# Editing a nanobody against a Streptomyces acyl carrier protein

The target was an acyl carrier protein from Streptomyces.

Target sequence: MSTNLERVRKVLAGHCELPPQGIDAQTSLVALDLDSLTMMEIGFGLEREFRTSVDDDALSDVTTVGDLVRIVESCLSPG

Starting nanobody, numbered sequentially along its chain like the target: QVQLQESGGGLVQPGGSLRLSCAASGTITDDDAMGWYRQAPGKERELVASIRRGGRLNYAESVEGRFTISRDNVKNTLYLQMNSLKPEDTAMYYCRDFYYGSWGQGTQVTVSS

This is the structural model for those sequences.
């Protein structure tokens, strides 16, 4: 399993406690109880995992794990 | 997981200098983001300095101009050079890897006359 969701989950697991039932694209970031510092740290981890730059402003608008995946995927596309 | 080990802390007089080291068990590259945090007694842990992908550096305002973060990818070691130390810099200093989310065990820095 090497989907972008799985790769995002791996980074999240290093920065917060994940629910025992796991996470999916609909999982709320509010439910993970993440503060702004932790979100910044997750952004840095995502940059390393995906070897791309992640816009800090884009991270301020996310509400679900799927939103994180979409932001990362948009950073991987040329243009 | 990466294992992180801090060292270089100690007791120093105001105006003095210390260099903290954070040895990592794995390979560090220019793609890795890492940082130094500190926690003073009774306070929240705060980010002091970070180095991220592409070598971009960030510092807390309270330490800017006095502290320098750097890394040595041959030695897999992150450094924090601390100059012009003040009593307010007294804290336990922690290294963190932002990819795994790993923390070191901490090294105590005490600035007192």
């Amino acid at each position: 399993m090497s989907t972008n969701l799985e790769r995002v989950r791996k980074v999240l697991a290093g920065h917060c406690e994940l629910p025992p039932q796991g996470i999916d694209a609909q999982t709320s970031l509010v439910a993970l109880d993440l503060d702004s510092l932790t979100m910044m740290e997750i952004g840095f981890g995502l940059e390393r995992e995906f070897r791309t730059s992640v816009d800090d402003d884009a991270l301020s608008d996310v509400t679900t794990v799927g939103d994180l995946v979409r932001i990362v995927e948009s950073c991987l596309s040329p243009g | 997981q990466v294992q992180l080990q801090e060292s270089g802390g100690g007791l120093v007089q105001p105006g003095g200098s210390l260099r903290l080291s954070c040895a990592a068990s794995g390979t560090i590259t220019d793609d890795d983001a890492m940082g130094w945090y500190r926690q003073a007694p009774g306070k929240e842990r705060e980010l002091v300095a970070s180095i991220r992908r592409g070598g971009r550096l960030n510092y807390a305002e309270s330490v800017e101009g006095r502290f320098t973060i750097s890394r040595d990818n041959v030695k897999n070691t992150l450094y924090l050079q601390m100059n012009s130390l003040k009593p307010e810099d007294t804290a336990m200093y922690y290294c963190r890897d932002f990819y795994y989310g790993s923390w070191g065990q901490g090294t105590q820095v005490t600035v007192s006359s």

All structures and changes in binding were predicted by computation, and none was checked by measurement.

## Candidate 1

The edits were glutamate in place of the binder's Asp31, in CDR1, and tryptophan in place of Tyr100, in CDR3. The predicted effect was a tighter hold on the target.

The starting design could not be placed reliably on the target, whereas this candidate could. Glu31 lay at the fringe of target Arg48 and Arg51, and Trp100 grazed target Gly14. Such light contacts did not explain the gain, and neither edit could be credited alone. Both were kept in the new parent, the design on which further edits were made.

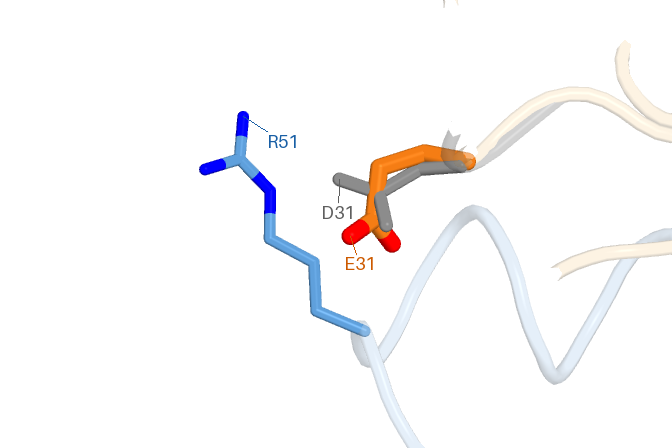
Glutamate in place of binder Asp31, near target Arg51, with the old side chain gray, the new one orange and the target's residues blue. Throughout, dashed lines are the polar contacts of just the one model drawn; the discussion ignores those that don't recur across predictions.

## Candidate 2

With serine in place of Arg96 and lysine in place of Phe98, both in CDR3, the candidate was set against the parent, and its predicted binding was far inferior.

Arg96 had formed a salt bridge with target Glu41 and a hydrogen bond to the backbone of target Gly14. Phe98 had rested against target Glu41 and Phe44, while its backbone hydrogen-bonded to target His15. No dependable binding geometry remained, and either edit could have been responsible.

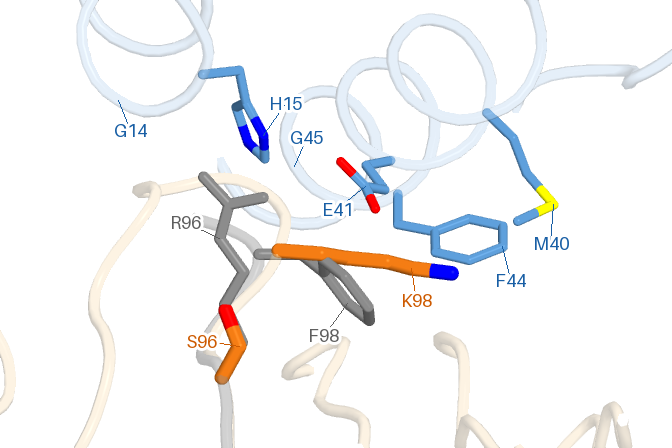
Serine and lysine in place of binder Arg96 and Phe98, overlaid on the parent's pose near target Gly14, His15, Glu41 and Phe44.

## Candidate 3

Owing to arginine in place of the binder's Phe98, the modelled complex weakened greatly.

A positive charge might have seemed a good partner for target Glu41, yet the binder no longer settled into a clear position. A flexible, charged side chain was probably a poor substitute for the ring that had lain against target Phe44.

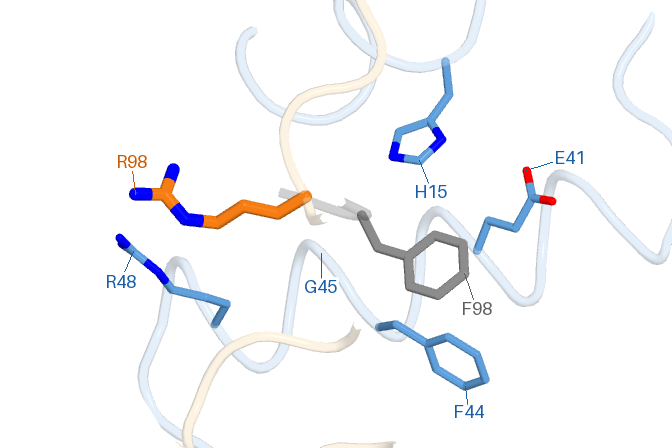
Arginine in place of binder Phe98, overlaid on the parent's pose near target His15, Glu41, Phe44 and Arg48.

## Candidate 4

What threonine in place of Tyr99 and asparagine in place of Gly101, both in CDR3, did to predicted binding was reduce it sharply.

Tyr99 had hydrogen-bonded to target Lys10 and Glu49 and leaned on Val11, Arg48 and Glu49. Threonine retained a hydroxyl but lacked the ring's reach and surface. Gly101 had only brushed target Gly14, although a side chain there might also have been costly. No convincing complex emerged, and the two effects could not be separated.

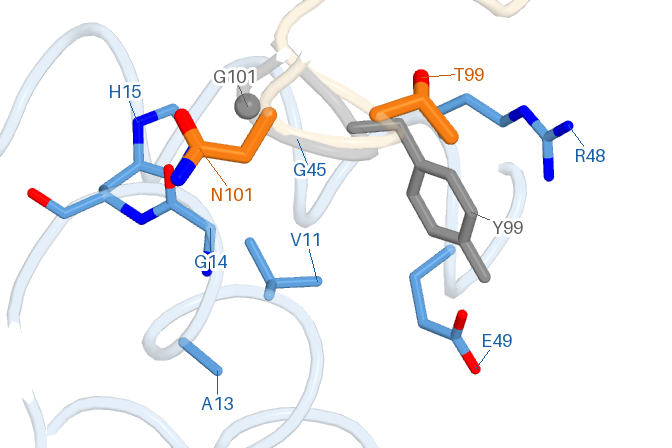
Threonine and asparagine in place of binder Tyr99 and Gly101, overlaid on the parent's pose near target Val11, Gly14, Arg48 and Glu49.

## Candidate 5

Once asparagine was put in place of the binder's Phe98, the predicted interaction was severely undermined.

In principle, asparagine could have kept the backbone hydrogen bond to target His15, but the binder's placement became uncertain. This suggested that the side chain mattered, and that a small amide could not cover target Glu41 and Phe44 as the ring had.

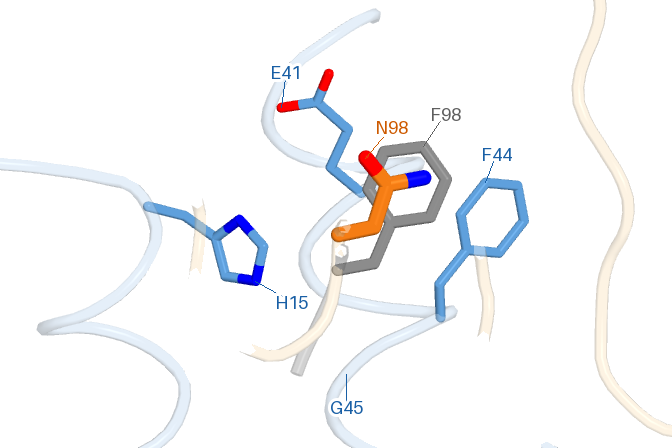
Asparagine in place of binder Phe98, with target His15, Glu41, Phe44 and Gly45.

## Candidate 6

With tyrosine in place of its Phe98, the binder was expected to bind the target far more avidly.

Tyr98 preserved the backbone hydrogen bond to target His15 and the packing against Glu41 and Phe44, and now pressed against His15 as well. Elsewhere, binder Arg52 gained a hydrogen bond to the backbone of target Val54, and binder Trp100 came to rest on target Lys10. Adding a hydroxyl while keeping the ring apparently improved the fit beyond the edited site. This candidate became the parent.

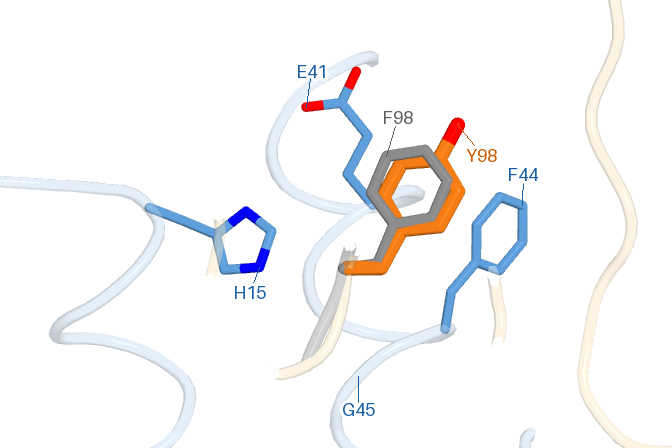
Tyrosine in place of binder Phe98, with target His15, Glu41, Phe44 and Gly45.

## Candidate 7

The edits were serine in place of the binder's Arg52, in CDR2, and phenylalanine in place of Tyr98. The predicted effect was a much looser hold.

Besides its bond to target Val54, Arg52 had lain along target Phe44 and formed salt bridges with Glu47 and Asp56. Restoring Phe98 undid the previous edit, but candidate 1 had adopted a credible pose with Phe98, and this one did not. The two differed only at position 52, which implicated the short, uncharged serine too.

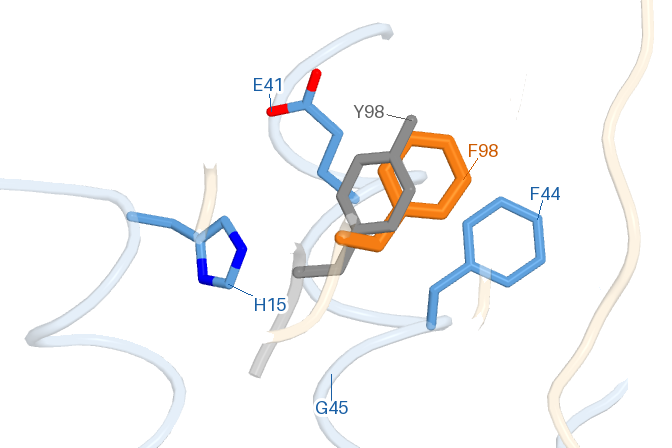
Phenylalanine in place of binder Tyr98, with target His15, Glu41, Phe44 and Gly45.

## Candidate 8

A binder with valine in place of Arg52 and glycine in place of Tyr99 was compared with the parent, and its computed binding was far poorer.

Valine could not pair with target Glu47 or Asp56, and glycine had no side chain to offer target Lys10, Val11, Arg48 or Glu49. With both patches altered, no trustworthy pose was found, and each edit's share of the loss was unknown.

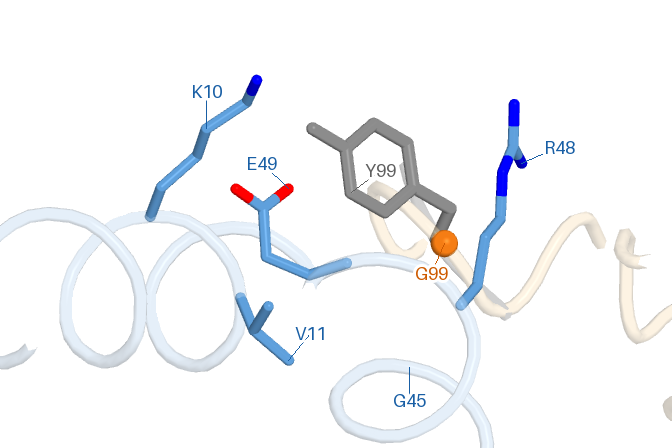
Glycine in place of binder Tyr99, with target Lys10, Val11, Arg48 and Glu49.

## Candidate 9

Owing to phenylalanine in place of the binder's Arg52, the complex was predicted to weaken drastically.

An aromatic ring might have suited target Phe44, but it could supply neither the salt bridges to Glu47 and Asp56 nor a side-chain hydrogen bond to Val54. The binder lost its defined position, suggesting that hydrophobic bulk was not enough beside this acidic patch.

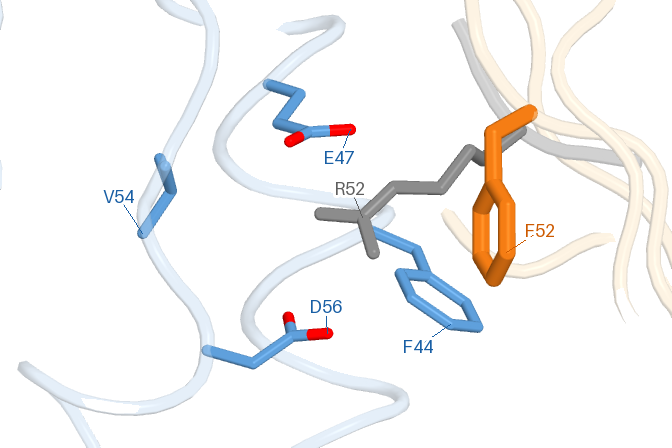
Phenylalanine in place of binder Arg52, overlaid on the parent's pose near target Phe44, Glu47, Val54 and Asp56.

## Candidate 10

Relative to the parent, arginine in place of the binder's Gly101 greatly reduced predicted binding.

Gly101 had only skimmed target Gly14 and His15, so lost contacts did not explain why no reliable complex remained. There may have been no room for a large side chain, or CDR3 may have needed a backbone conformation that glycine adopts most easily.

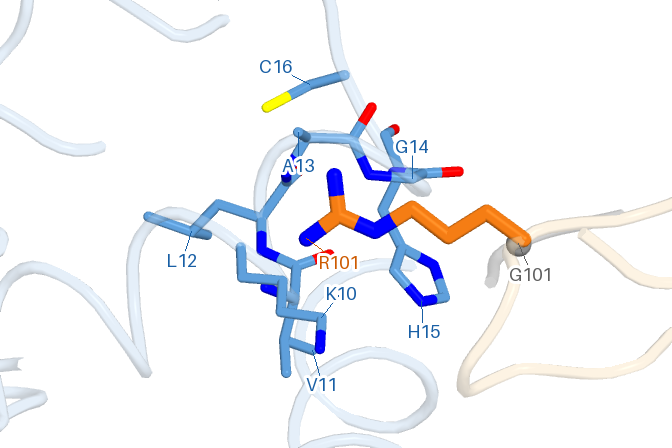
Arginine in place of binder Gly101, overlaid on the parent's pose beside target residues Lys10 through Cys16.

## Candidate 11

Once asparagine stood in place of the binder's Arg52, the modelled interaction was badly undermined.

Asparagine could donate hydrogen bonds, but it was neutral and probably too short to span target Glu47, Val54 and Asp56. As with serine, valine and phenylalanine here, the pose was left in doubt, pointing to a need for arginine's combination of length and charge.

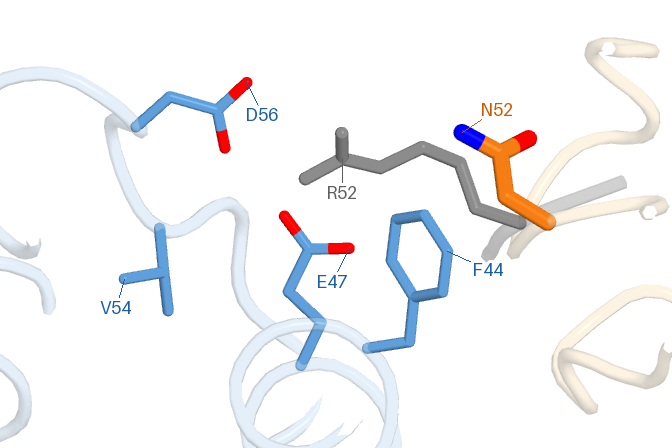
Asparagine in place of binder Arg52, with target Phe44, Glu47, Val54 and Asp56.

## Candidate 12

With isoleucine in place of Tyr99 and serine in place of Gly101, the binder was expected to bind far less avidly.

Isoleucine offered hydrophobic surface but no hydroxyl for target Lys10 and Glu49, while serine added a side chain near target Gly14 and His15. Either could have cost the binder its settled orientation, particularly since an edit to Gly101 alone had already done so.

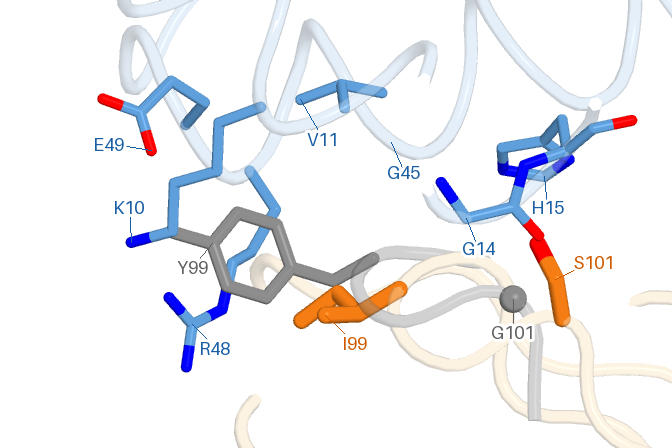
Isoleucine and serine in place of binder Tyr99 and Gly101, overlaid on the parent's pose near target Lys10, Gly14, His15 and Glu49.

## Candidate 13

The edits were aspartate in place of the binder's Glu31 and serine in place of Tyr98. The computed hold on the target was far looser.

No clear binding mode survived. Glu31 had been marginal to the interface, whereas Tyr98 had sat against target His15, Glu41 and Phe44. Loss of the ring was the likelier cause, in line with candidates 3 and 5, although Asp31 could have contributed.

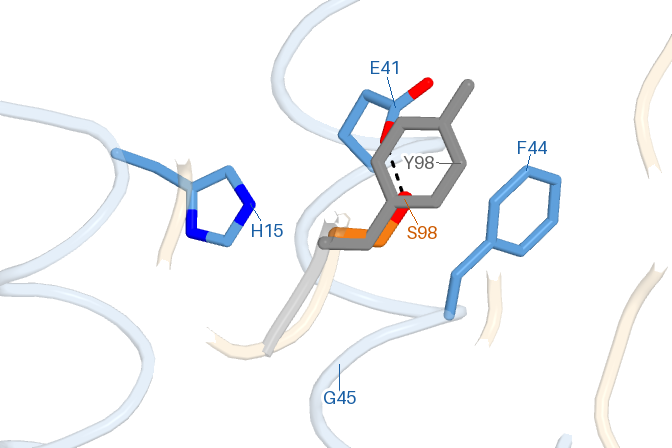
Serine in place of binder Tyr98, with target His15, Glu41, Phe44 and Gly45.

## Candidate 14

A binder with glycine in place of Ala33, in CDR1, and proline in place of Ser50, in CDR2, was set against the parent, and its predicted binding was superior.

Ala33 had touched target Phe44, while Gly33 made no lasting contact. Conversely, Ser50 had scarcely reached Phe44, while Pro50 fitted against it. Proline's nonpolar ring plausibly suited the aromatic surface, and glycine may have made room, but neither edit was tried alone. Both were carried forward.

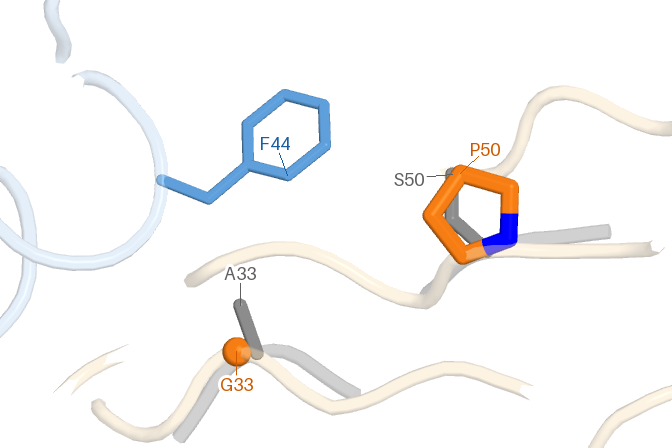
Glycine and proline in place of binder Ala33 and Ser50, with target Phe44.

## Candidate 15

Owing to threonine in place of Leu57, in CDR2, the modelled complex strengthened.

Neither residue made persistent contact with the target, so the contacts did not explain the gain. An indirect effect on the loop bearing binder Arg52 was one possibility. The edit was kept in the parent.

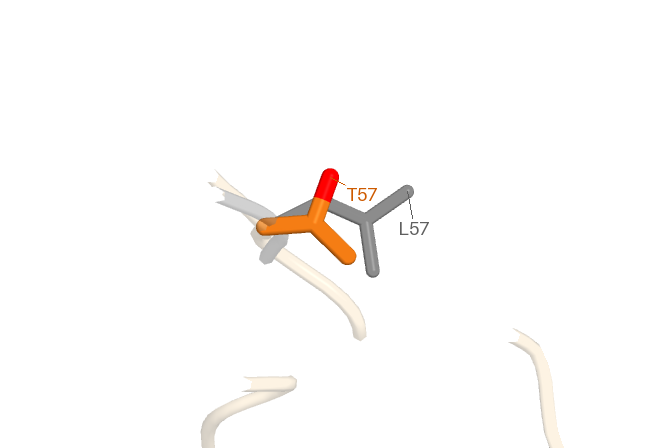
Threonine in place of binder Leu57, with no target residue near enough to be drawn.

## Candidate 16

What tyrosine in place of Asp32, in CDR1, and glycine in place of Arg96, in CDR3, did to predicted binding was reduce it steeply.

Asp32 had formed a salt bridge with target Arg48, and Arg96 had engaged target Glu41 and the Gly14 backbone. Both replacements were neutral, and the binder could no longer be positioned with confidence. Lost charge pairing was a reasonable explanation, though neither site could be singled out. The parent was retained.

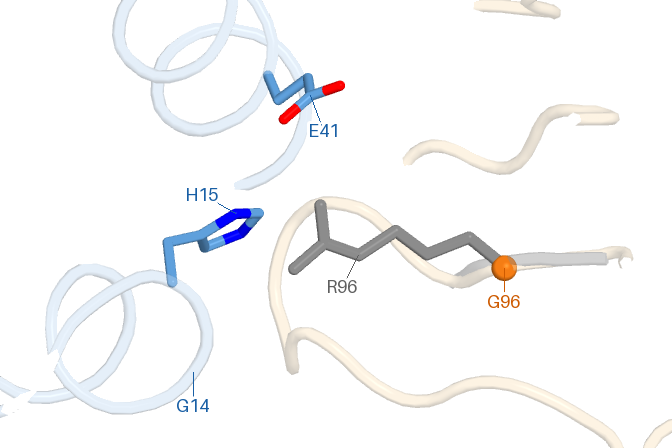
Glycine in place of binder Arg96, overlaid on the parent's pose near target Gly14, His15 and Glu41.

## The resulting design and the target's preferences

The best design was candidate 15, predicted to bind far better than the start. It had acquired Glu31, Gly33, Pro50, Thr57, Tyr98 and Trp100, and its interface was modelled with confidence.

Final sequence: QVQLQESGGGLVQPGGSLRLSCAASGTITDEDGMGWYRQAPGKERELVAPIRRGGRTNYAESVEGRFTISRDNVKNTLYLQMNSLKPEDTAMYYCRDYYWGSWGQGTQVTVSS

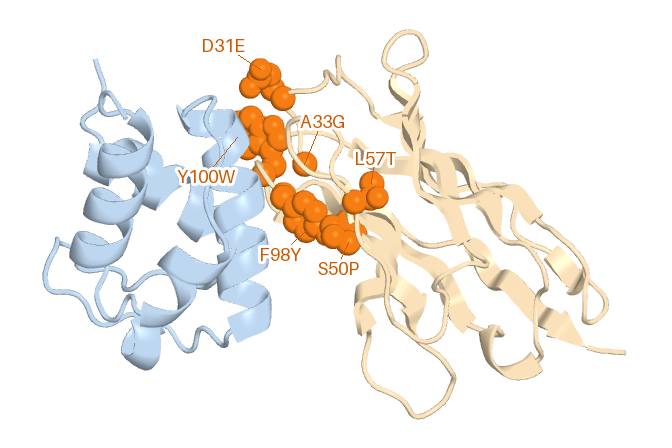
The whole final complex, with the target pale blue, the binder pale orange and the side chains that differ from the start as orange spheres.

The predictions favored a binder that surrounded target Phe44, here with Pro50, Arg52 and Tyr98, and matched the charges nearby. The clearest preferences were an aromatic ring at binder position 98, with tyrosine well ahead of phenylalanine, and a long, positive arginine at 52 to reach target Glu47 and Asp56.

They also appeared to favor binder Arg96 opposite target Glu41, Asp32 opposite target Arg48, and the ring and hydroxyl of Tyr99 by target Lys10 and Glu49, although these positions were edited only alongside others. Binder Tyr37, in the framework, hydrogen-bonded to target Glu41, and binder Arg53 to the backbone of target Arg51, but neither was varied.

The edits to avoid, by these predictions, were those that removed the ring at 98, stripped away charge pairs or put a bulky residue in place of the binder's Gly101, however slight its contact with the target appeared.